# Mutating an antibody against a peptidase inhibitor family I36 protein

The target is a peptidase inhibitor family I36 protein from Micromonospora noduli.

Target sequence: MFMVTPAQATTAYGCAYPGICYYQYHESWVGHDPDARYVDTYYQRLSSSAYDPNYVYNSRNDDGVLLYAAIDGGGSRTFCLFPNQYYRVTGETVYAMDIKDAPNCAY

Starting antibody Fv, numbered sequentially along each chain: VH: EVQLVQSGAEVKKPGESLRISCKGSGYTFTDHYIEWVRQMPGKGLEWMGDIDTEQLVPTYSPSFQGHVTISADKSISTAYLQWSSLKASDTAMYYCARLGPPGKSRFDYWGQGTLVTVSS VL: DIVMTQTPLSLPVTPGEPASISCKSSQSLLRAKTGKNYLTWYLQKPGQSPQLLIYWASKRYSGVPDRFSGSGSGTDFTLKISRVEAEDVGVYYCQNHLHEPPTFGQGTKLEIK

The predicted pose of the binder on its target:
């Protein structure tokens, strides 16, 4: 029986497909034990268990996630975390997310 | 039994490159991070960074970011710490250690140490 | 970086007497999800690699004598040795495992006087 390729069924960093996983601590990251996991594909503010993470991982294969961050010292930015990529957060506070259809978050 | 065996002592000059190794045995290498710790002569322990031995992704202490490279070859159960250009201040004992099982973060097994001496 | 502060830095002890080492962290080491404090204690005997004594602030590692005990929560932690033996000499380190980087304390040198 042929199914989805093995590369699309990854569980890297303890983050089950198709979740976006948030790691508030070093222990969460190295223990592969996310503090929060999101699957819904709309804009949402992060819960208290996900807010201000140290790491974010996108387990999806074809969808990017827009991340909304407040920059230390002032200002803000929005950026795309591509499929199967992690992001180590420094110098900013990620507070919201939006899973997009395109891997580069264009749509 | 679980062992971490490090490469032998090194005497180098400033500006030279160096790679030291840490070979794990007696356990599944890819199940545990390998950690690197520096101890300068007469000083305490300093965490340098680690590596996810399954994903081959290193993380560095801010104090060491850009000064060393951490890598691993999982086919031979070996982690590496390397410098592209050594400085006299790199003179120290370097330990590797294994991170314990998930949820039980601790450095449960340590290598014997590699003494690196950098002098002109 | 999270700062781990140990006191005292030097601890001379008479054999058979108790010893106590304090470790304070600049941030809480309690992870609410697990209810654990991610604080470890190590001993580095003279000329040796460090060895694990205690993890989760109070859990003795396998093979560690029960005269060693750890306590504390949040930011304040203590390692106690109920009766110091000659083999206990060396430098004791606490380490944070919750926050990145997982920093060590400065060390406490325990000596027999």
């Amino acid at each position: 029986m042929f199914m989805v390729t093995p590369a699309q069924a990854t569980t890297a960093y303890g983050c089950a497909y198709p979740g976006i996983c948030y790691y508030q601590y070093h222990e969460s990251w190295v223990g592969h034990d996310p503090d929060a996991r999101y699957v819904d594909t709309y804009y949402q503010r992060l819960s208290s268990s996900a807010y201000d993470p140290n790491y974010v991982y996108n387990s999806r294969n074809d969808d990017g996630v827009l991340l909304y961050a407040a920059i230390d010292g002032g200002g803000s930015r929005t950026f795309c975390l591509f499929p199967n990529q992690y992001y180590r957060v420094t110098g900013e506070t990620v507070y919201a997310m939006d899973i997009k259809d395109a891997p580069n978050c264009a749509y | 039994e679980v062992q971490l065996v490090q490469s032998g002592a090194e005497v180098k000059k400033p500006g030279e490159s160096l790679r030291i190794s840490c070979k794990g045995s007696g356990y599944t290498f890819t199940d545990h991070y390998i950690e690197w710790v520096r101890q300068m002569p007469g000083k305490g322990l300093e965490w340098m960074g680690d590596i996810d031995t399954e994903q081959l992704v290193p993380t560095y202490s801010p104090s060491f970011q850009g000064h060393v490279t951490i890598s691993a070859d999982k086919s031979i159960s070996t982690a590496y710490l390397q410098w592209s250009s050594l400085k006299a201040s790199d003179t120290a004992m370097y330990y590797c250690a294994r991170l314990g099982p998930p949820g039980k973060s601790r450095f449960d097994y340590w290598g014997q140490g590699t003494l690196v001496t950098v002098s002109s | 970086d999270i700062v781990m502060t140990q006191t005292p830095l030097s601890l001379p002890v008479t054999p058979g007497e108790p010893a106590s080492i304090s470790c304070k962290s600049s941030q809480s080491l309690l992870r609410a999800k697990t209810g654990k404090n991610y604080l470890t204690w190590y001993l580095q005997k003279p000329g040796q690699s460090p060895q694990l004594l205690i993890y989760w602030a109070s859990k003795r590692y396998s093979g560690v004598p029960d005269r060693f005990s750890g306590s504390g929560s949040g930011t304040d932690f203590t390692l106690k040795i109920s009766r110091v033996e000659a083999e206990d000499v060396g430098v004791y380190y606490c380490q944070n495992h919750l926050h990145e980087p997982p920093t060590f304390g400065q060390g406490t040198k325990l000596e027999i006087k």

All structures and binding outcomes here are computed predictions, not laboratory measurements.

## Round 1: heavy-chain T59Y, light-chain L98D

As far as predicted binding goes, heavy-chain T to Y at position 59 with light-chain L to D at position 98 is highly detrimental. Light-chain L98 rests against target Y25 and pairs its backbone with target H26 and E27, while heavy-chain T59 only grazes the target. The variant cannot be placed reliably, but an aspartate so near E27 may be repelled.

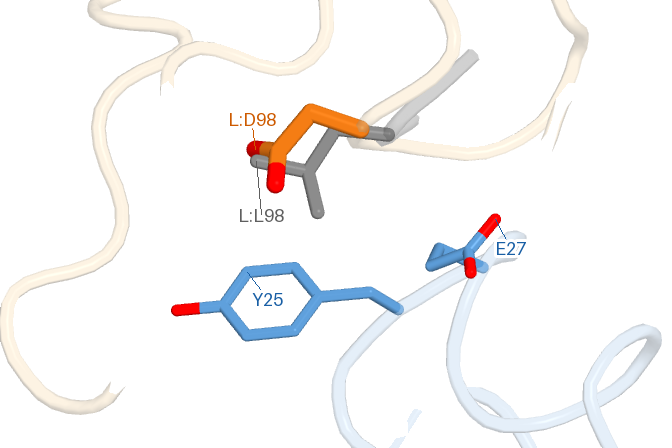
Light-chain L98D overlaid on the earlier pose near target Y25 and E27, with the old side chain gray, the new orange and target residues blue. Throughout, dashed lines are the polar contacts of just the one model drawn; the text goes by what most predictions agree on, which may be fewer bonds.

## Round 2: heavy-chain Q55A and S105Y

Heavy-chain Q to A at position 55 and S to Y at position 105 are predicted to leave the antibody binding less tightly. Alanine gives up most of glutamine's packing against target Y13, and tyrosine drops serine's hydrogen bond to target E27. Heavy-chain G103 and R106 pick up E27, apparently without making up the loss.

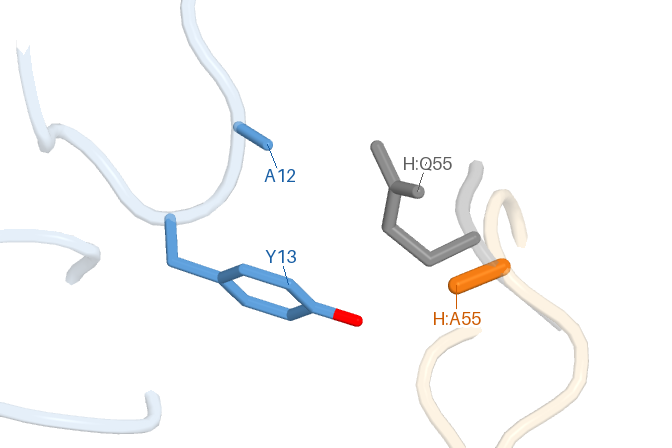
Heavy-chain Q55A beside target A12 and Y13.

## Round 3: light-chain R31K and P102K

Light-chain R to K at position 31 with P to K at position 102 greatly weakens modelled binding. The arginine lies against target Y25 and S28 and forms salt bridges with D33 and D35, while the proline sits against target H26. No dependable pose emerges, so either loss could be responsible.

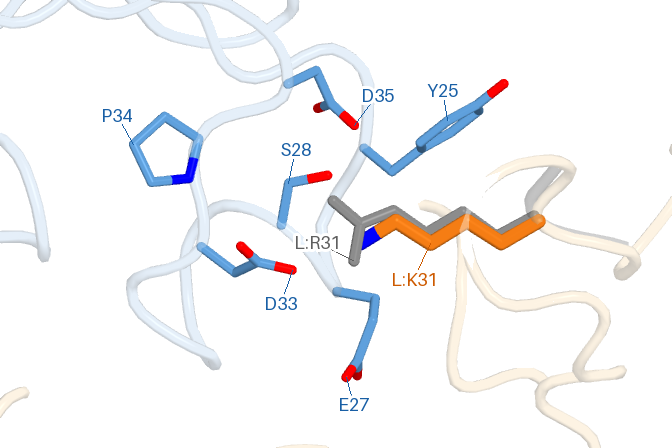
Light-chain R31K overlaid on the earlier pose, with target Y25, E27, S28 and D33 to D35.

## Round 4: heavy-chain L99S, light-chain R31K

Under heavy-chain L to S at position 99 and light-chain R to K at position 31, predicted affinity drops sharply. The leucine makes a hydrophobic contact with target V30 that a small, polar serine would probably lose. This variant's placement is also uncertain, and the two effects cannot be separated.

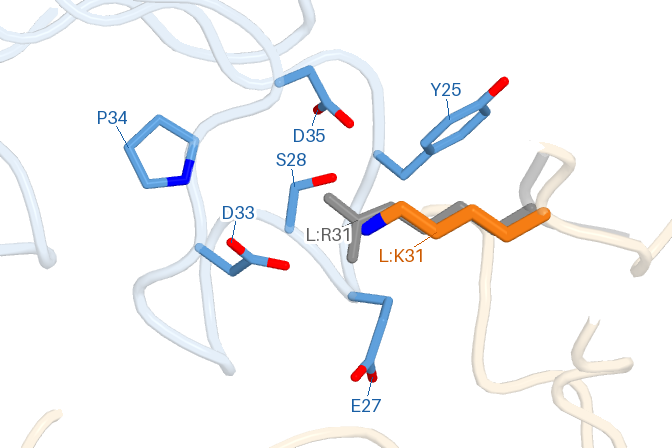
Light-chain R31K laid onto the earlier pose, near target Y25, E27, S28 and D33 to D35.

## Round 5: heavy-chain V57M, light-chain L98H

With heavy-chain V to M at position 57 and light-chain L to H at position 98, affinity is estimated to be far below that of the best design so far. Methionine keeps valine's contact with target Y86. Histidine still meets target Y25 but trades the backbone pairing with E27 for a different hydrogen bond. Heavy-chain S105 lets go of E27 and light-chain H99 of Y25, suggesting a disturbed fit.

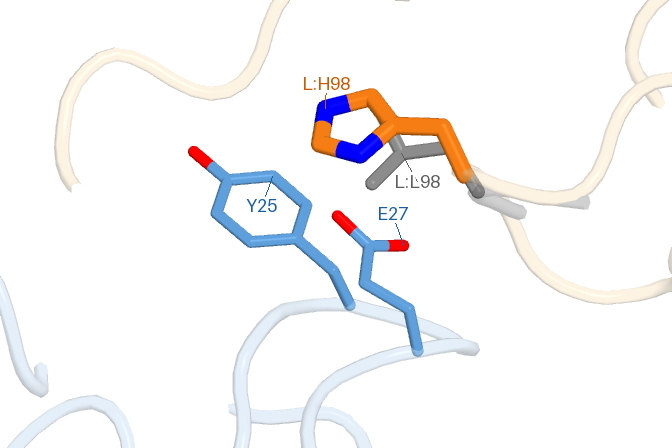
Light-chain L98H beside target Y25 and E27.

## Round 6: heavy-chain K104I, light-chain R31K

With heavy-chain K to I at position 104 and light-chain R to K at position 31 in place, computed binding is weaker. Heavy-chain K104 only brushes target E27, and isoleucine makes no lasting contact. Light-chain K31 forms salt bridges with target E27 and D35 but loses D33, perhaps because lysine cannot span as many partners as arginine's broad tip. Heavy-chain S105 also loses its bond to E27.

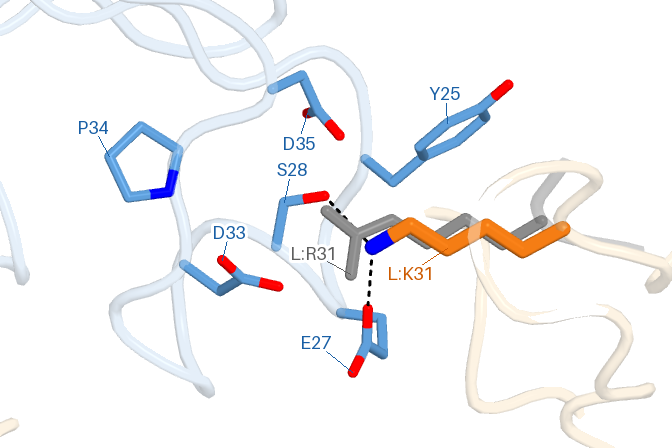
Light-chain R31K among target Y25, E27, S28 and D33 to D35.

## Round 7: heavy-chain Y33E, light-chain L98S

For predicted binding, heavy-chain Y to E at position 33 with light-chain L to S at position 98 is very damaging. The tyrosine leans on target V30 and hydrogen-bonds to H32, while the leucine covers target Y25. There is no trustworthy new pose, but polar replacements plausibly suit these packing sites poorly.

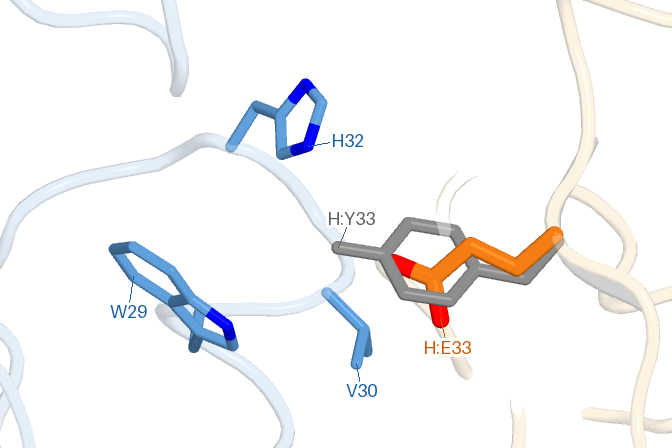
Heavy-chain Y33E overlaid on the earlier pose, with target W29, V30 and H32.

## Round 8: light-chain L98V and E100Y

Light-chain L to V at position 98 and E to Y at position 100 are expected to leave binding much looser. Valine preserves leucine's contacts. Tyrosine stays against target H26 but forfeits glutamate's hydrogen bond to Y55 and salt bridge with R88, making it the likelier cause.

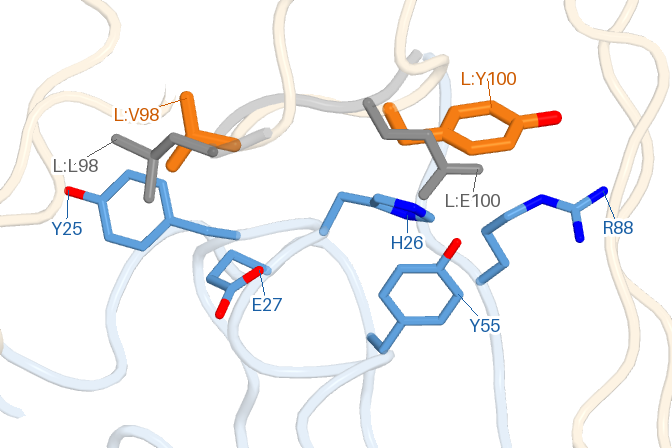
Light-chain L98V and E100Y with target Y25, H26, E27, Y55 and R88.

## Round 9: heavy-chain Q55M, light-chain K33W

Heavy-chain Q to M at position 55 with light-chain K to W at position 33 severely weakens predicted binding. The glutamine rests on target Y13, while the lysine pairs with target D33 and bonds to the backbone of P34. Uncharged tryptophan cannot replace that salt bridge, though without a reliable pose this explanation is tentative.

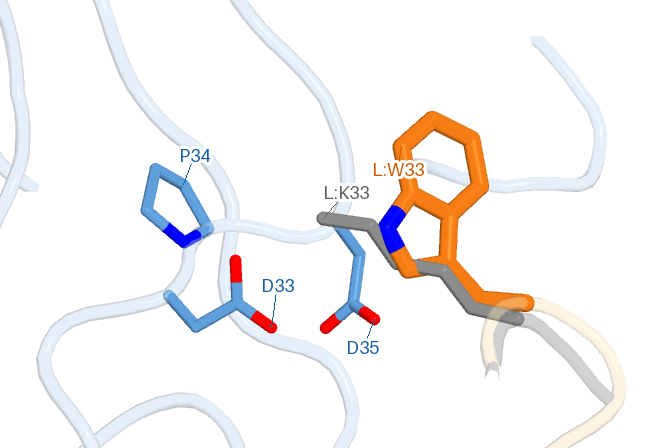
Light-chain K33W beside target D33, P34 and D35.

## Round 10: light-chain Y38H and H97Y

Under light-chain Y to H at position 38 and H to Y at position 97, predicted affinity goes up. Position 38 contacts target E27 either way. At position 97, histidine hardly reaches the target, whereas the longer tyrosine nestles against H26, E27 and V30 and hydrogen-bonds to H26, plausibly filling a gap. Heavy-chain D50 and G103 gain hydrogen bonds to target H26 and E27, respectively. Both mutations carry forward, the first to do so.

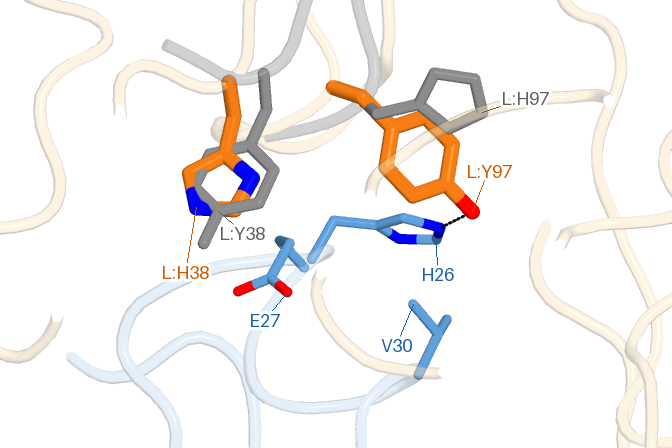
Light-chain H97Y and Y38H with target H26, E27 and V30.

## Round 11: heavy-chain Y33I and P102K

The variant with heavy-chain Y to I at position 33 and P to K at position 102 has a higher estimated affinity than the best design so far. Isoleucine maintains hydrophobic contact with target V30. Proline meets only target G31, while the longer lysine also lies along H32. That may help, although heavy-chain Y60, L99 and G103 lose contacts. Both mutations stay.

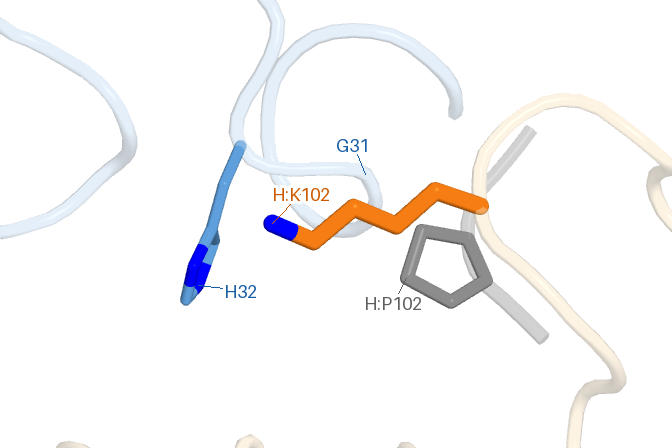
Heavy-chain P102K beside target G31 and H32.

## Round 12: heavy-chain V57S and P58A

With heavy-chain V to S at position 57 and P to A at position 58 in place, modelled binding is stronger. Serine remains against target Y86, and its hydroxyl offers a hydrogen bond to Y13 that valine cannot. Position 58 makes no persistent contact either way, but removing proline may let the loop settle, and heavy-chain Q55 now also reaches target A12. Both mutations are kept.

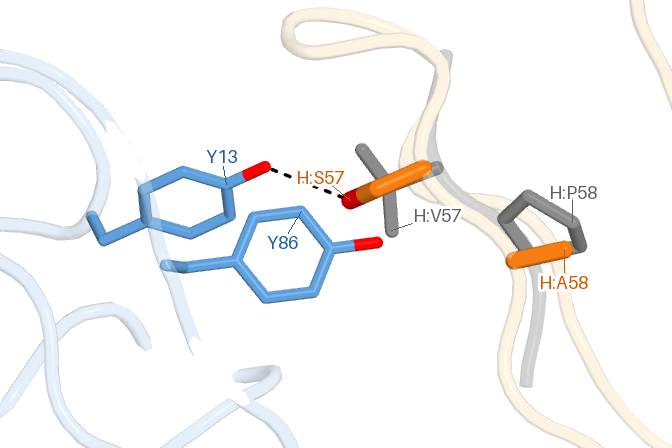
Heavy-chain V57S and P58A with target Y13 and Y86.

## Round 13: heavy-chain L99M, light-chain E100T

As for predicted binding, heavy-chain L to M at position 99 with light-chain E to T at position 100 is strongly detrimental. Heavy-chain position 99 only skims target V30 before and after. The short, neutral threonine loses glutamate's hydrogen bonds to target H26 and Y55 and its salt bridge with R88. As in round 8, the carboxylate appears important.

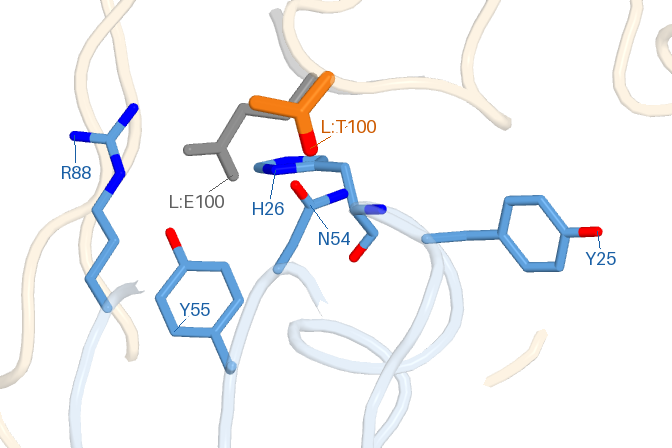
Light-chain E100T with target Y25, H26, N54, Y55 and R88.

## Round 14: heavy-chain D52F, light-chain Y97R

Heavy-chain D to F at position 52 and light-chain Y to R at position 97 are predicted to leave the antibody binding far less tightly. Phenylalanine cannot make aspartate's hydrogen bond to target H32, and arginine may not reproduce tyrosine's fit against target H26 and V30. With no convincing pose, both explanations are guesses.

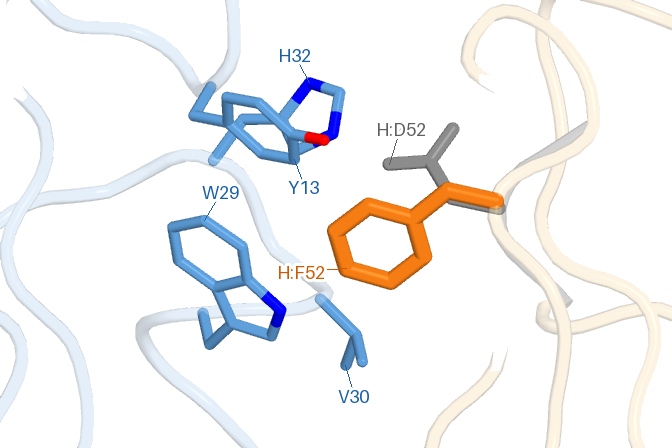
Heavy-chain D52F overlaid on the earlier pose, with target Y13, W29, V30 and H32.

## Round 15: heavy-chain L56G, light-chain Y97H

Under heavy-chain L to G at position 56 and light-chain Y to H at position 97, computed affinity falls steeply. Histidine hydrogen-bonds to target E27 but loses tyrosine's packing and its bond to H26. Heavy-chain D50 and T59 release H26 too. This fits round 10, although glycine, which like leucine makes no stable target contact, could also loosen its loop.

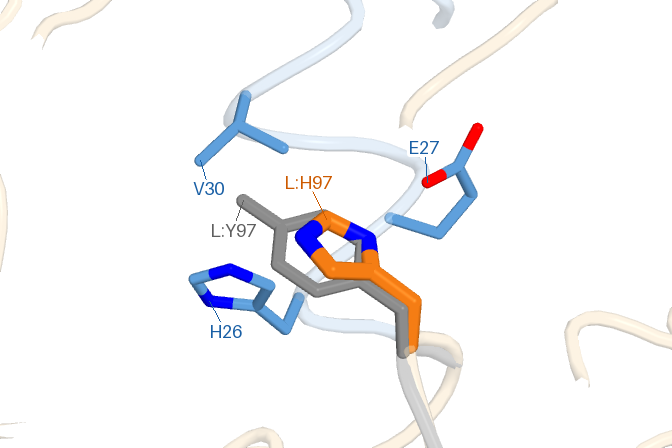
Light-chain Y97H with target H26, E27 and V30.

## The final design

The best design overall comes from round 12 and is predicted to bind far better than the start. It carries light-chain H38 and Y97 with heavy-chain I33, S57, A58 and K102.

Final sequence: VH: EVQLVQSGAEVKKPGESLRISCKGSGYTFTDHIIEWVRQMPGKGLEWMGDIDTEQLSATYSPSFQGHVTISADKSISTAYLQWSSLKASDTAMYYCARLGPKGKSRFDYWGQGTLVTVSS VL: DIVMTQTPLSLPVTPGEPASISCKSSQSLLRAKTGKNHLTWYLQKPGQSPQLLIYWASKRYSGVPDRFSGSGSGTDFTLKISRVEAEDVGVYYCQNYLHEPPTFGQGTKLEIK

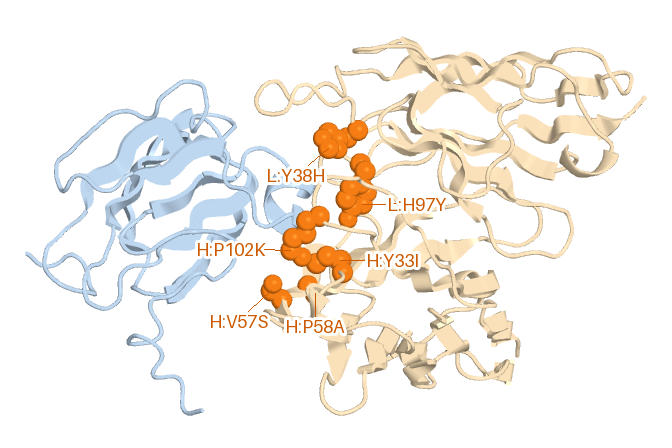
The final complex, with the target pale blue, the binder pale orange and mutated side chains as orange spheres.

## What this target wants

The predictions favor surrounding the target's helix from H26 to G31. On the light chain, that means a long, hydrogen-bonding aromatic at position 97 (tyrosine), leucine at 98 against target Y25, and glutamate at 100 for target H26, Y55 and R88. Positively charged light-chain R31 and K33 complement the target's acidic patch around D33.

On the heavy chain, they favor hydrophobic packing at position 33 against target V30, aspartates at 50 and 52 for target H26 and H32, glutamine at 55 and a small hydroxyl at 57 near target Y13, and a long side chain at 102.

They disfavor removing the light-chain charges at 33 and 100, swapping light-chain R31 for lysine, replacing light-chain Y97, or making light-chain position 98 polar. Because every mutation comes paired with another, each single-position preference remains an inference.